# Changing a nanobody against NifW, variant by variant

The target was the nitrogenase-stabilizing/protective protein NifW, from an unclassified Agarivorans: MLVHAIEDPKLQQQIANLSSAESFLEFFKVSYQPNLLQVKRVVYLRLLGQVLSEQQCSNFNEFKAAVAKAYCLLEKGVVLAHAAPACKTCSGC

The starting binder was a nanobody of 118 residues: QVQLQESGGGLVQAGGSLRLSCAASGYTSLVLSMGWYRQAPGKEREFVAAILLFGITDYADSVKGRFTISRDNAKNTVYLQMNSLKPEDTAVYYCAALVFGSTATTYWGQGTQVTVSS

Backbone model:
């Protein structure tokens, strides 16, 4: 085992137990407007998936940054037309 | 480490149906989302459908009402039921999965050809 990425099974289990966009934001301690998220939940989760595909997160702080970035994009009104997995329009956050 | 294998592609007449499958295998990790993309010759790869976090489905506008994505968690397999196929649906269809092992990484299958003749 010369080059071995360390899995974080506690974080994996904690994420697996989350059941909503709200619980995801709350677990990672990212502030959000509940009314905005309720209306745009699918858009948020789409943005989150795209940001996560770009960021290769491995720990809590990296995931938190990705969760926050996706929320920042949601607030800016970024509506991705289902871009490729990499988020090419995620600048500004 | 994660391997994705698509199947179910082929030649079909316009108005017909196909069902694509994508089986995920390899090292056990947390699958955050799975979905389908497609690429026609000379065009950019485009999103088709996905099962997002928490099981929420998402579809490209061009396929809503015609395509249905579903997942069999016991088999780590995602399906794309494609009905009312049009020549414009002709493309190589790729399965993609966002997986959290040591990092959250997107894996891609090799693709399966779908050809819709008029």
């Amino acid at each position: 085992m010369l080059v071995h990425a360390i899995e974080d099974p506690k974080l994996q289990q904690q994420i697996a137990n989350l059941s909503s966009a709200e619980s995801f934001l709350e677990f990672f301690k990212v502030s959000y407007q509940p009314n905005l998220l309720q209306v745009k939940r699918v858009v948020y989760l789409r943005l989150l998936g795209q940001v996560l595909s770009e960021q290769q997160c491995s720990n809590f702080n990296e995931f938190k940054a990705a969760v926050a970035k996706a929320y920042c994009l949601l607030e800016k009104g970024v509506v991705l037309a289902h871009a490729a997995p990499a988020c090419k329009t995620c600048s500004g956050c | 480490q994660v391997q994705l294998q698509e199947s179910g592609g082929g030649l079909v007449q316009a108005g017909g149906s196909l069902r694509l499958s994508c089986a995920a295998s390899g090292y056990t990790s947390l699958v955050l989302s799975m979905g389908w993309y497609r690429q026609a010759p000379g065009k950019e790869r485009e999103f088709v459908a996905a099962i997002l976090l928490f099981g929420i489905t998402d579809y490209a506008d061009s396929v809503k009402g015609r395509f249905t994505i579903s997942r069999d968690n016991a088999k780590n397999t995602v399906y794309l039921q494609m009905n009312s196929l049009k020549p414009e649906d002709t493309a190589v269809y790729y399965c993609a999965a966002l997986v959290f092992g040591s990092t959250a990484t997107t894996y891609w299958g090799q693709g399966t050809q779908v050809t819709v003749s008029s």

Residues are numbered sequentially along each chain, without an antibody numbering scheme. All structures and binding outcomes here were estimated by computation, and none was measured.

The site was largely helical, with a hydrophobic surface that included the target's Ile15, Phe24, Leu45, Leu52 and Phe63. The binder's CDR2 loop gathered around target Leu45, CDR1 reached the helix carrying target Gln12 and Ile15, and CDR3 stretched from that helix to the target loop around Cys57. A script chose the changes, and each variant was built on and compared with the running best, initially the starting design.

1. The likely effect of L30I, in CDR1, was much weaker predicted binding. The binder's Leu30 had rested against target Gln12, Ile15 and Ala16, and with isoleucine there the complex could not be modelled reliably. Isoleucine is just as greasy but branches closer to the backbone, so shape may have mattered against this helix.

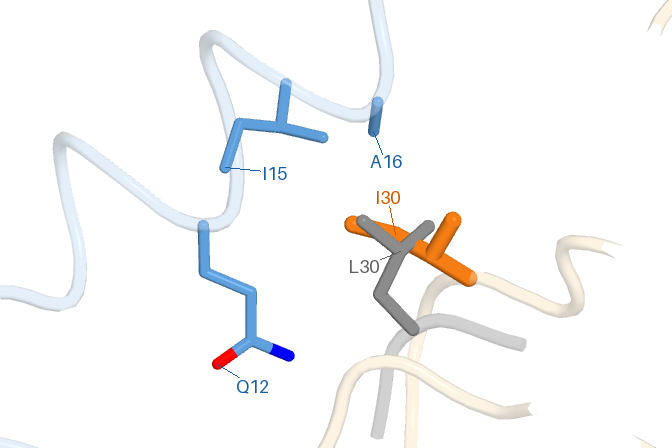
L30I beside target Gln12, Ile15 and Ala16, with the old side chain in gray, the new one in orange and target residues in blue. Only one of the repeated predictions is pictured each time, with dashes for its possible hydrogen bonds; only those that persist from model to model count as bonds in the text.

2. Should S29N and L32W be made together, the prediction ran, recognition of the target would deteriorate sharply. In CDR1, Ser29 had only grazed target Glu7, and Leu32 had brushed target Ile15 and Leu52. No dependable binding arrangement emerged. Tryptophan may have been too bulky, but its effect could not be separated from the asparagine's.

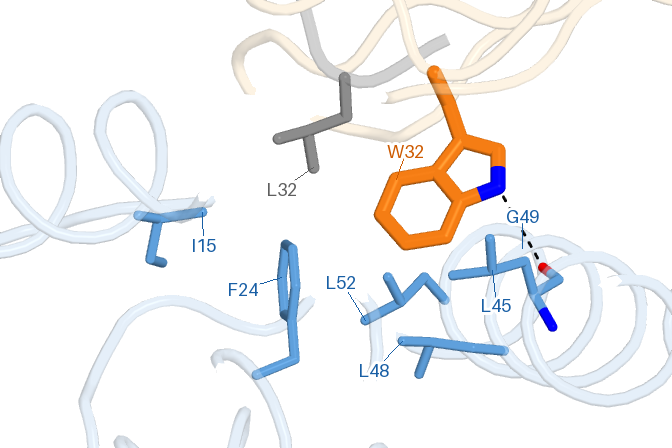
L32W among target Ile15, Phe24, Leu45, Leu48, Gly49 and Leu52.

3. On this prediction, S29E with F54D would make binding far weaker. Unlike the peripheral Ser29, the binder's Phe54 had nestled against the target stretch from Leu18 to Ala21, plus Phe24 and Leu45. The variant could not be placed with confidence. Trading that CDR2 ring for a charge probably sacrificed hydrophobic packing, although the glutamate may also have hurt.

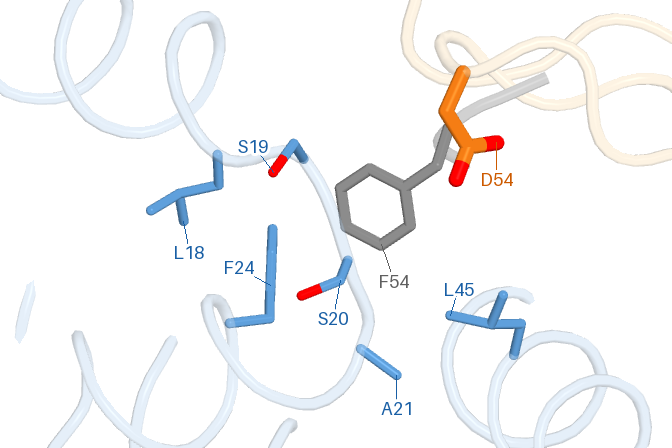
F54D laid onto the earlier design's pose, near target Leu18 to Ala21, Phe24 and Leu45.

4. Assuming the binder acquired F100L and S102G in CDR3, the complex was predicted to be less stable. Phe100 had contacted target Leu11, Gln12, Ile15, Ser58 and Phe63, with a backbone hydrogen bond to Gln12; leucine kept only Phe63. Ser102 had touched target Glu7, whereas glycine formed a backbone hydrogen bond with target Cys57. The binder also shifted, bringing its Ala104 onto target Leu52 and drawing its Leu30 off target Ile15 and Ala16. This pair alone could not show which change was responsible.

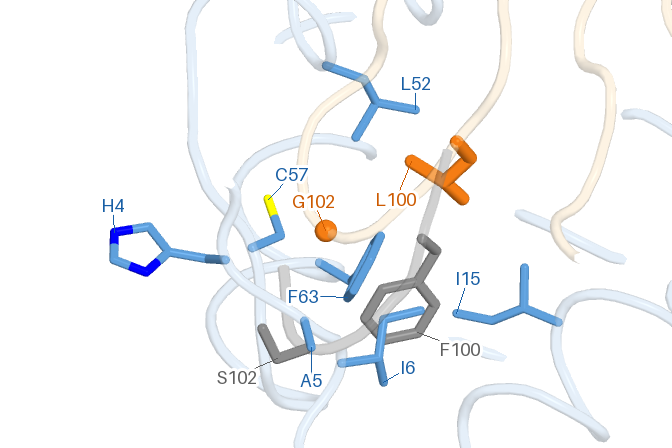
F100L and S102G with target residues including Ile15, Leu52, Cys57 and Phe63.

5. F100L alone appeared highly detrimental to predicted binding. Leucine still reached target Gln12, Ile15 and Phe63, but lost Leu11, Ser58 and the backbone hydrogen bond to Gln12. The broad aromatic ring seemed to span this part of the target in a way the smaller side chain could not.

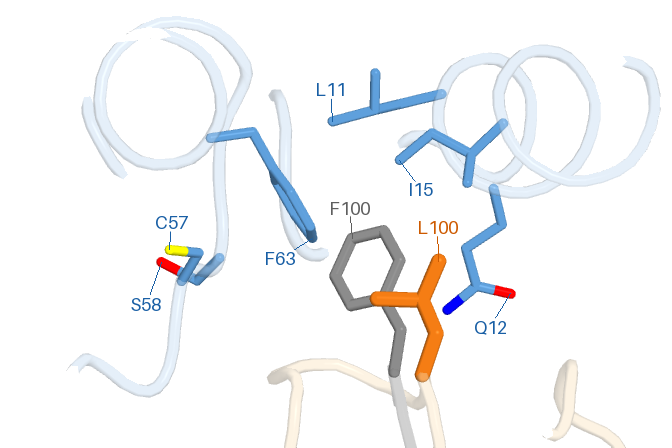
F100L among target Leu11, Gln12, Ile15, Cys57, Ser58 and Phe63.

6. S29D was expected to weaken binding greatly. This CDR1 position swapped a glancing contact with target Glu7 for one with target Gln12, and the binder's Gly101 lost its backbone hydrogen bond to that glutamine. Repulsion between the new aspartate and Glu7 was a plausible cause, consistent with the earlier variant that put glutamate here.

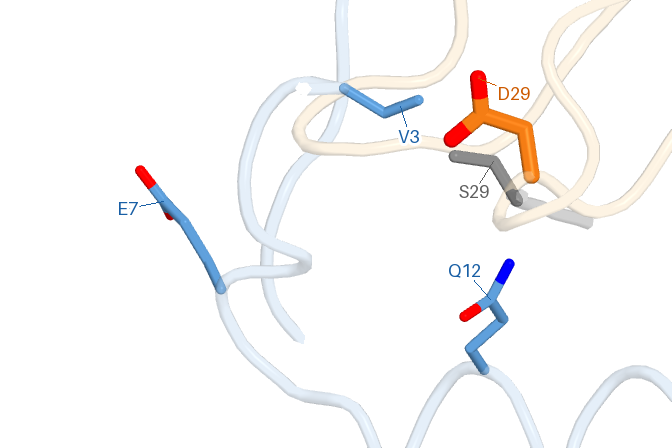
S29D near target Val3, Glu7 and Gln12.

7. The likely effect of L52I, in CDR2, was a steep drop in computed binding. The binder's Leu52 had leaned on target Leu45, and the isoleucine version found no convincing fit. As at binder position 30, moving a branch toward the backbone may have disturbed the packing, though there were no reliable new contacts to confirm it.

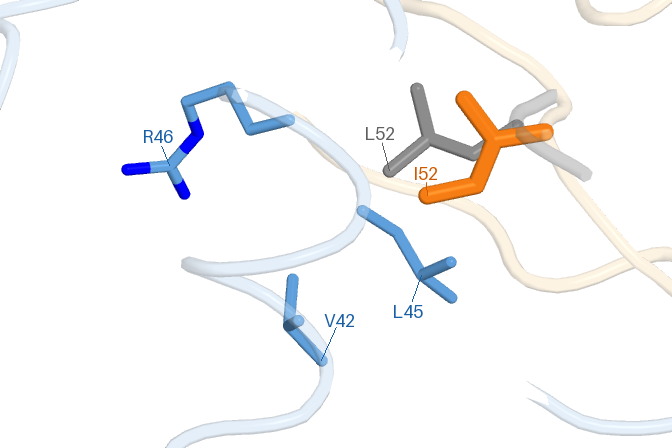
L52I laid onto the earlier design's pose, beside target Val42, Leu45 and Arg46.

8. Should L53I and F54V both be made, recognition was predicted to deteriorate severely. The binder's Leu53 had pressed against target Phe24, Leu45 and Leu48, sharing the first two with its neighbor Phe54. The variant's position on the target was uncertain. Both replacements were hydrophobic, which suggested that this patch also demanded reach and shape.

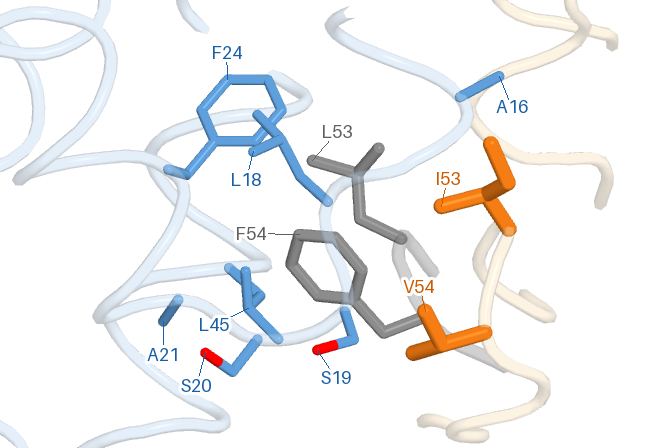
L53I and F54V laid onto the earlier design's pose, with target residues including Leu18, Phe24 and Leu45.

9. On this prediction, D58N with T103S would make binding much weaker. Asp58 in CDR2 had touched target Val42 and formed a salt bridge with target Arg46, while Thr103 in CDR3 had met target Gln56. No trustworthy complex resulted. One change removed a charge and the other a methyl group, and either loss could have mattered.

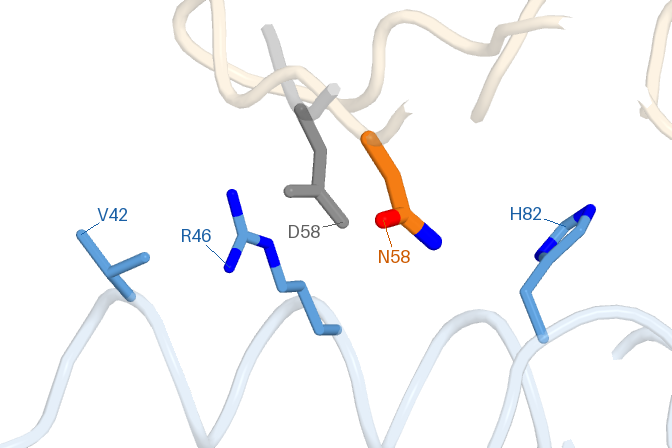
D58N near target Val42, Arg46 and His82.

10. Assuming the binder acquired A104L in CDR3, the modelled complex would be far less stable. Leucine kept alanine's backbone hydrogen bond with target Cys57 and added packing against target Leu52, Cys57 and Phe63, while the binder's Thr106 lost its hydrogen bond to target Ser53. Those contacts did not readily explain so large a setback.

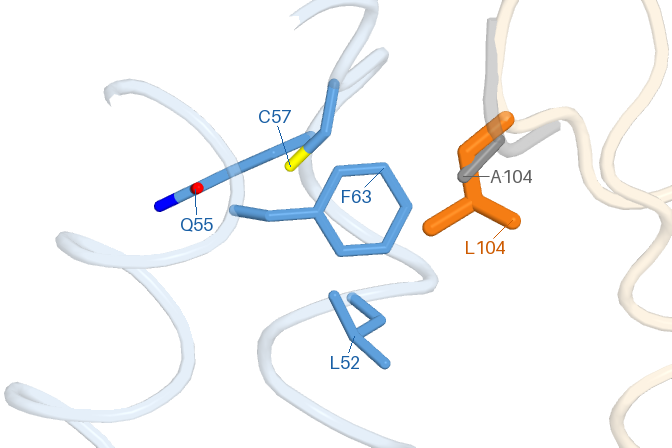
A104L among target Leu52, Gln55, Cys57 and Phe63.

11. Together, L52D and F54W appeared very damaging to predicted binding. Both original CDR2 residues had helped cover target Leu45, and the variant had no well-defined placement. A charge beside that nonpolar side chain could have been costly, as could a larger ring in the space phenylalanine had occupied.

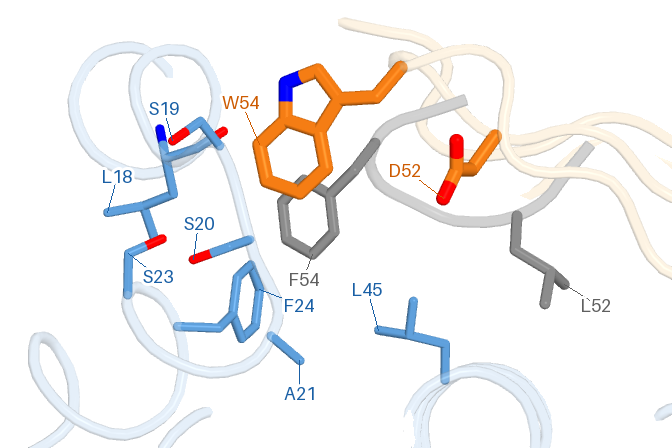
L52D and F54W laid onto the earlier design's pose, with target residues including Leu18, Phe24 and Leu45.

12. L30F with L98F was expected to weaken binding substantially. The binder's Leu30 had lain along the target's Gln12 helix, and Leu98 in CDR3 had contacted target Leu52. With both enlarged, no credible complex was found. One or both sites may have lacked room for a rigid ring.

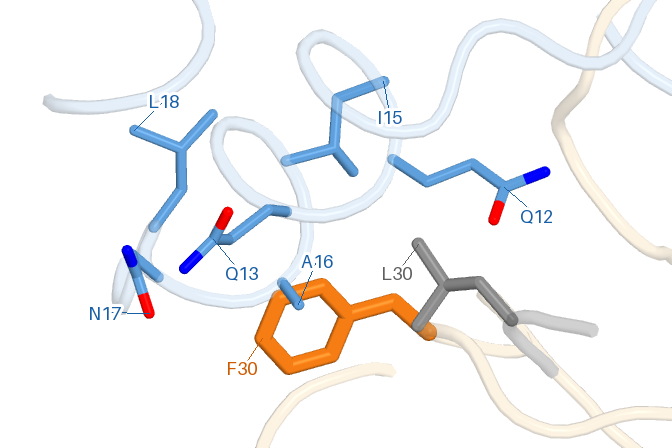
L30F laid onto the earlier design's pose, with target residues including Gln12, Ile15 and Ala16.

13. The likely effect of A104N was far weaker modelled binding. The binder's Ala104 had held target Cys57 through a backbone hydrogen bond, and the asparagine variant could not be positioned reliably. A polar amide may have been a poor match for the nearby target Leu52 and Phe63.

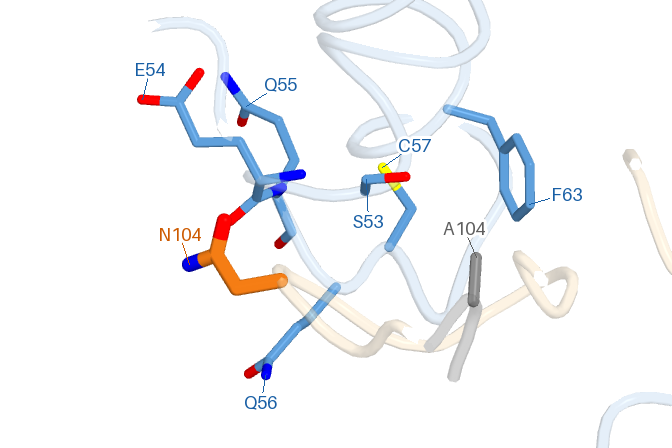
A104N laid onto the earlier design's pose, beside target Ser53 to Cys57 and Phe63.

14. Should L30D and S102D be introduced, predicted recognition would deteriorate drastically. The binder's Leu30 had covered target Ile15 and Ala16, and its Ser102 had sat against target Glu7. No clear binding arrangement remained. One aspartate would have faced nonpolar side chains and the other a like charge, so both were plausible liabilities.

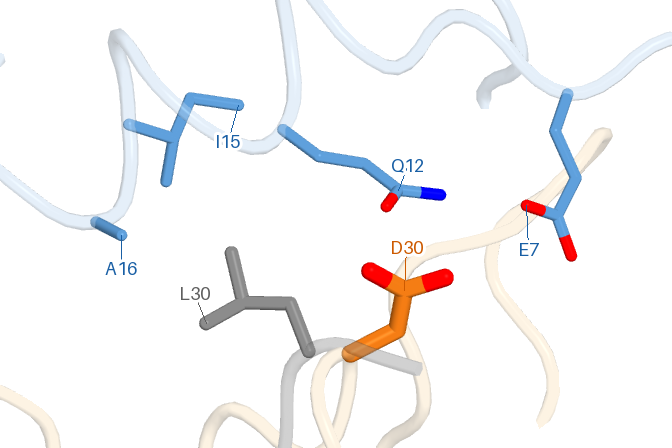
L30D laid onto the earlier design's pose, near target Glu7, Gln12, Ile15 and Ala16.

15. On this prediction, L53M with F54L would make binding far weaker. The original CDR2 pair had shared target Phe24 and Leu45, and the new pair yielded no reliable complex. A flexible methionine and a smaller leucine preserved the greasy character, but apparently not the fit. The starting design was still the running best.

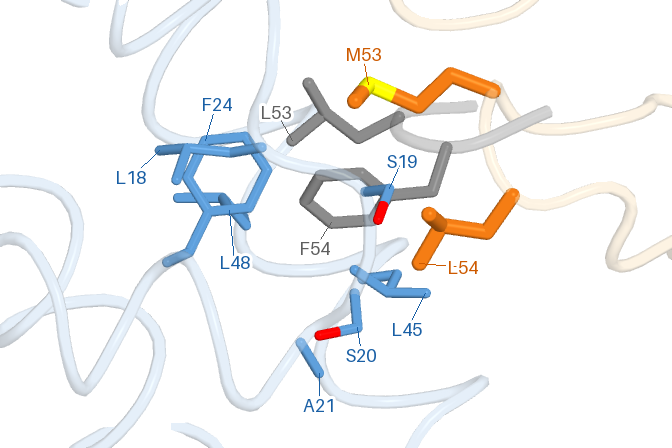
L53M and F54L among target Leu18 to Ala21, Phe24, Leu45 and Leu48.

16. Assuming the binder acquired S102G alone, the complex was predicted to be more stable. Serine's contact with target Glu7 gave way to a backbone hydrogen bond with target Cys57, perhaps because glycine let CDR3 bend more freely. The binder shifted, and its Leu32, Leu52 and Leu98 gained packing against target Leu52, Val42 and Gly49, respectively. In exchange, its Leu30 left target Ile15 and Ala16, and its Asp58 lost the salt bridge to target Arg46. S102G was carried forward in the new running best.

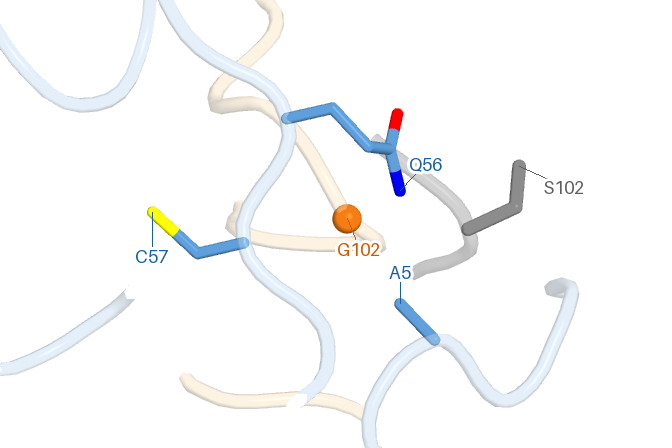
S102G with the old binder laid onto the new pose, near target Ala5, Gln56 and Cys57.

17. A104V appeared largely inconsequential for predicted binding. In the running best, Ala104 had packed against and hydrogen-bonded with target Leu52 and Ser53. Valine instead contacted target Leu52, Gln56, Cys57 and Phe63, bonding backbone to backbone with Cys57. The binder moved again, recovering its Leu30 contacts and Asp58 salt bridge, but losing the new packing of its Leu32 and Leu52 and a hydrogen bond from Asp58 to target His82. Gains and losses seemed to cancel, and this variant was not kept.

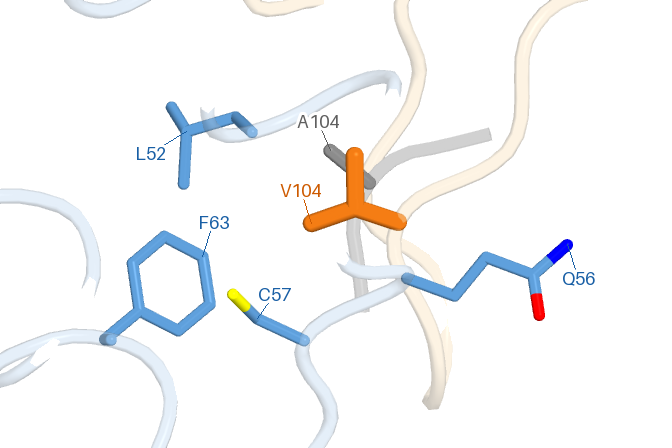
A104V with the old binder laid onto the new pose, among target Leu52, Gln56, Cys57 and Phe63.

18. S33N with A104V was expected to improve binding. In CDR1, Ser33 had made no consistent contact, and asparagine only skimmed target Gly49. Valine again settled against target Leu52, Cys57 and Phe63, with the backbone bond to Cys57. As the binder shifted, its Leu30 regained target Ile15 and Ala16 and its Ile56 reached target Val42, while its Leu32, Leu52 and Phe100 gave up some packing. Since valine alone had been roughly neutral, S33N seemed to tip the balance, though its faint contact did not explain how. Both changes joined S102G in the running best.

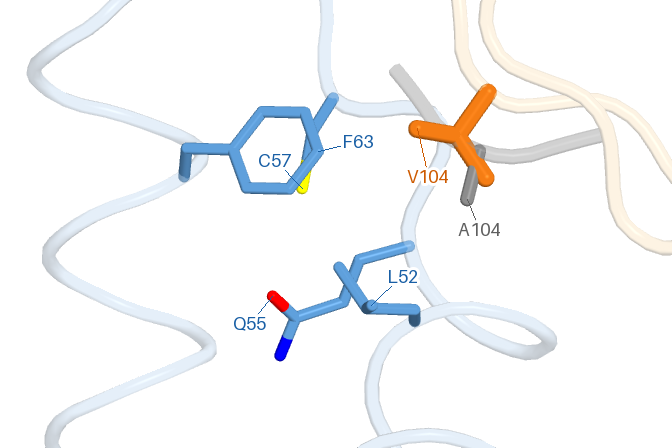
A104V with the old binder laid onto the new pose, beside target Leu52, Gln55, Cys57 and Phe63.

19. The likely effect of T57L with F100L was weaker predicted binding. Thr57 in CDR2 had lacked a steady partner, and its replacement only brushed target Val42. At binder position 100, leucine retained target Gln12 and Phe63 but lost Leu11, Ile15 and Ser58. The missing ring was a reasonable suspect given variant 5, although T57L was never tested alone. Neither change was kept.

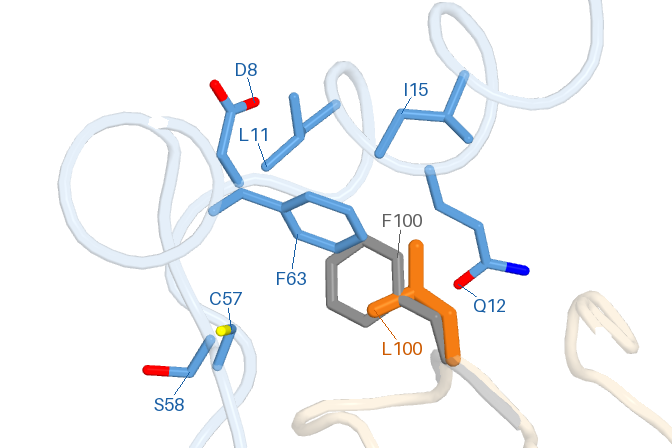
F100L with target residues including Leu11, Gln12, Ile15, Ser58 and Phe63.

The best design overall was variant 18, carrying S33N, S102G and A104V. It had a confidently modelled interface and was predicted to bind better than the start.

Its sequence was: QVQLQESGGGLVQAGGSLRLSCAASGYTSLVLNMGWYRQAPGKEREFVAAILLFGITDYADSVKGRFTISRDNAKNTVYLQMNSLKPEDTAVYYCAALVFGGTVTTYWGQGTQVTVSS

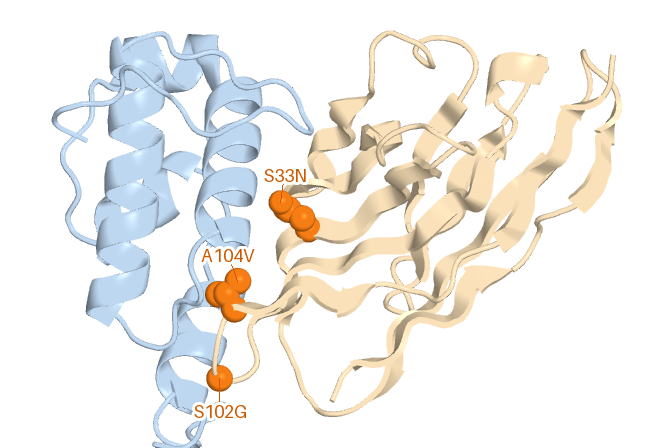
The whole final complex, with the target in pale blue, the binder in pale orange and the side chains of S33N, S102G and A104V as orange spheres.

For this face of NifW, the predictions favored closely fitted hydrophobic side chains on all three binder loops. In CDR2, Leu52, Leu53, Phe54 and Ile56 covered the patch around target Phe24 and Leu45. In CDR1, Leu30 lay against target Gln12, Ile15 and Ala16. In CDR3, Leu98 met target Leu52, and the aromatic Phe100 bridged target Ile15 and Phe63. Single changes supported keeping the binder's Leu30, Leu52 and Phe100, whereas the evidence for its Leu53, Phe54 and Leu98 came only from pairs, and Ile56 was never varied.

Around that core, the predictions favored glycine at binder position 102, and a compact valine at 104 when accompanied by asparagine at 33. They also retained a backbone hydrogen bond from CDR3 to target Cys57. The binder's Asp58 suited target Arg46 and His82, although one improvement came despite losing its salt bridge.

The predictions disfavored isoleucine at binder positions 30 and 52, leucine at 100, aspartate at 29 and, at least in the starting design, leucine or asparagine at 104. Every variant that put a charge in place of a hydrophobic contact also fared poorly. Neither a chemically similar side chain nor added packing was enough to ensure that predicted binding held up.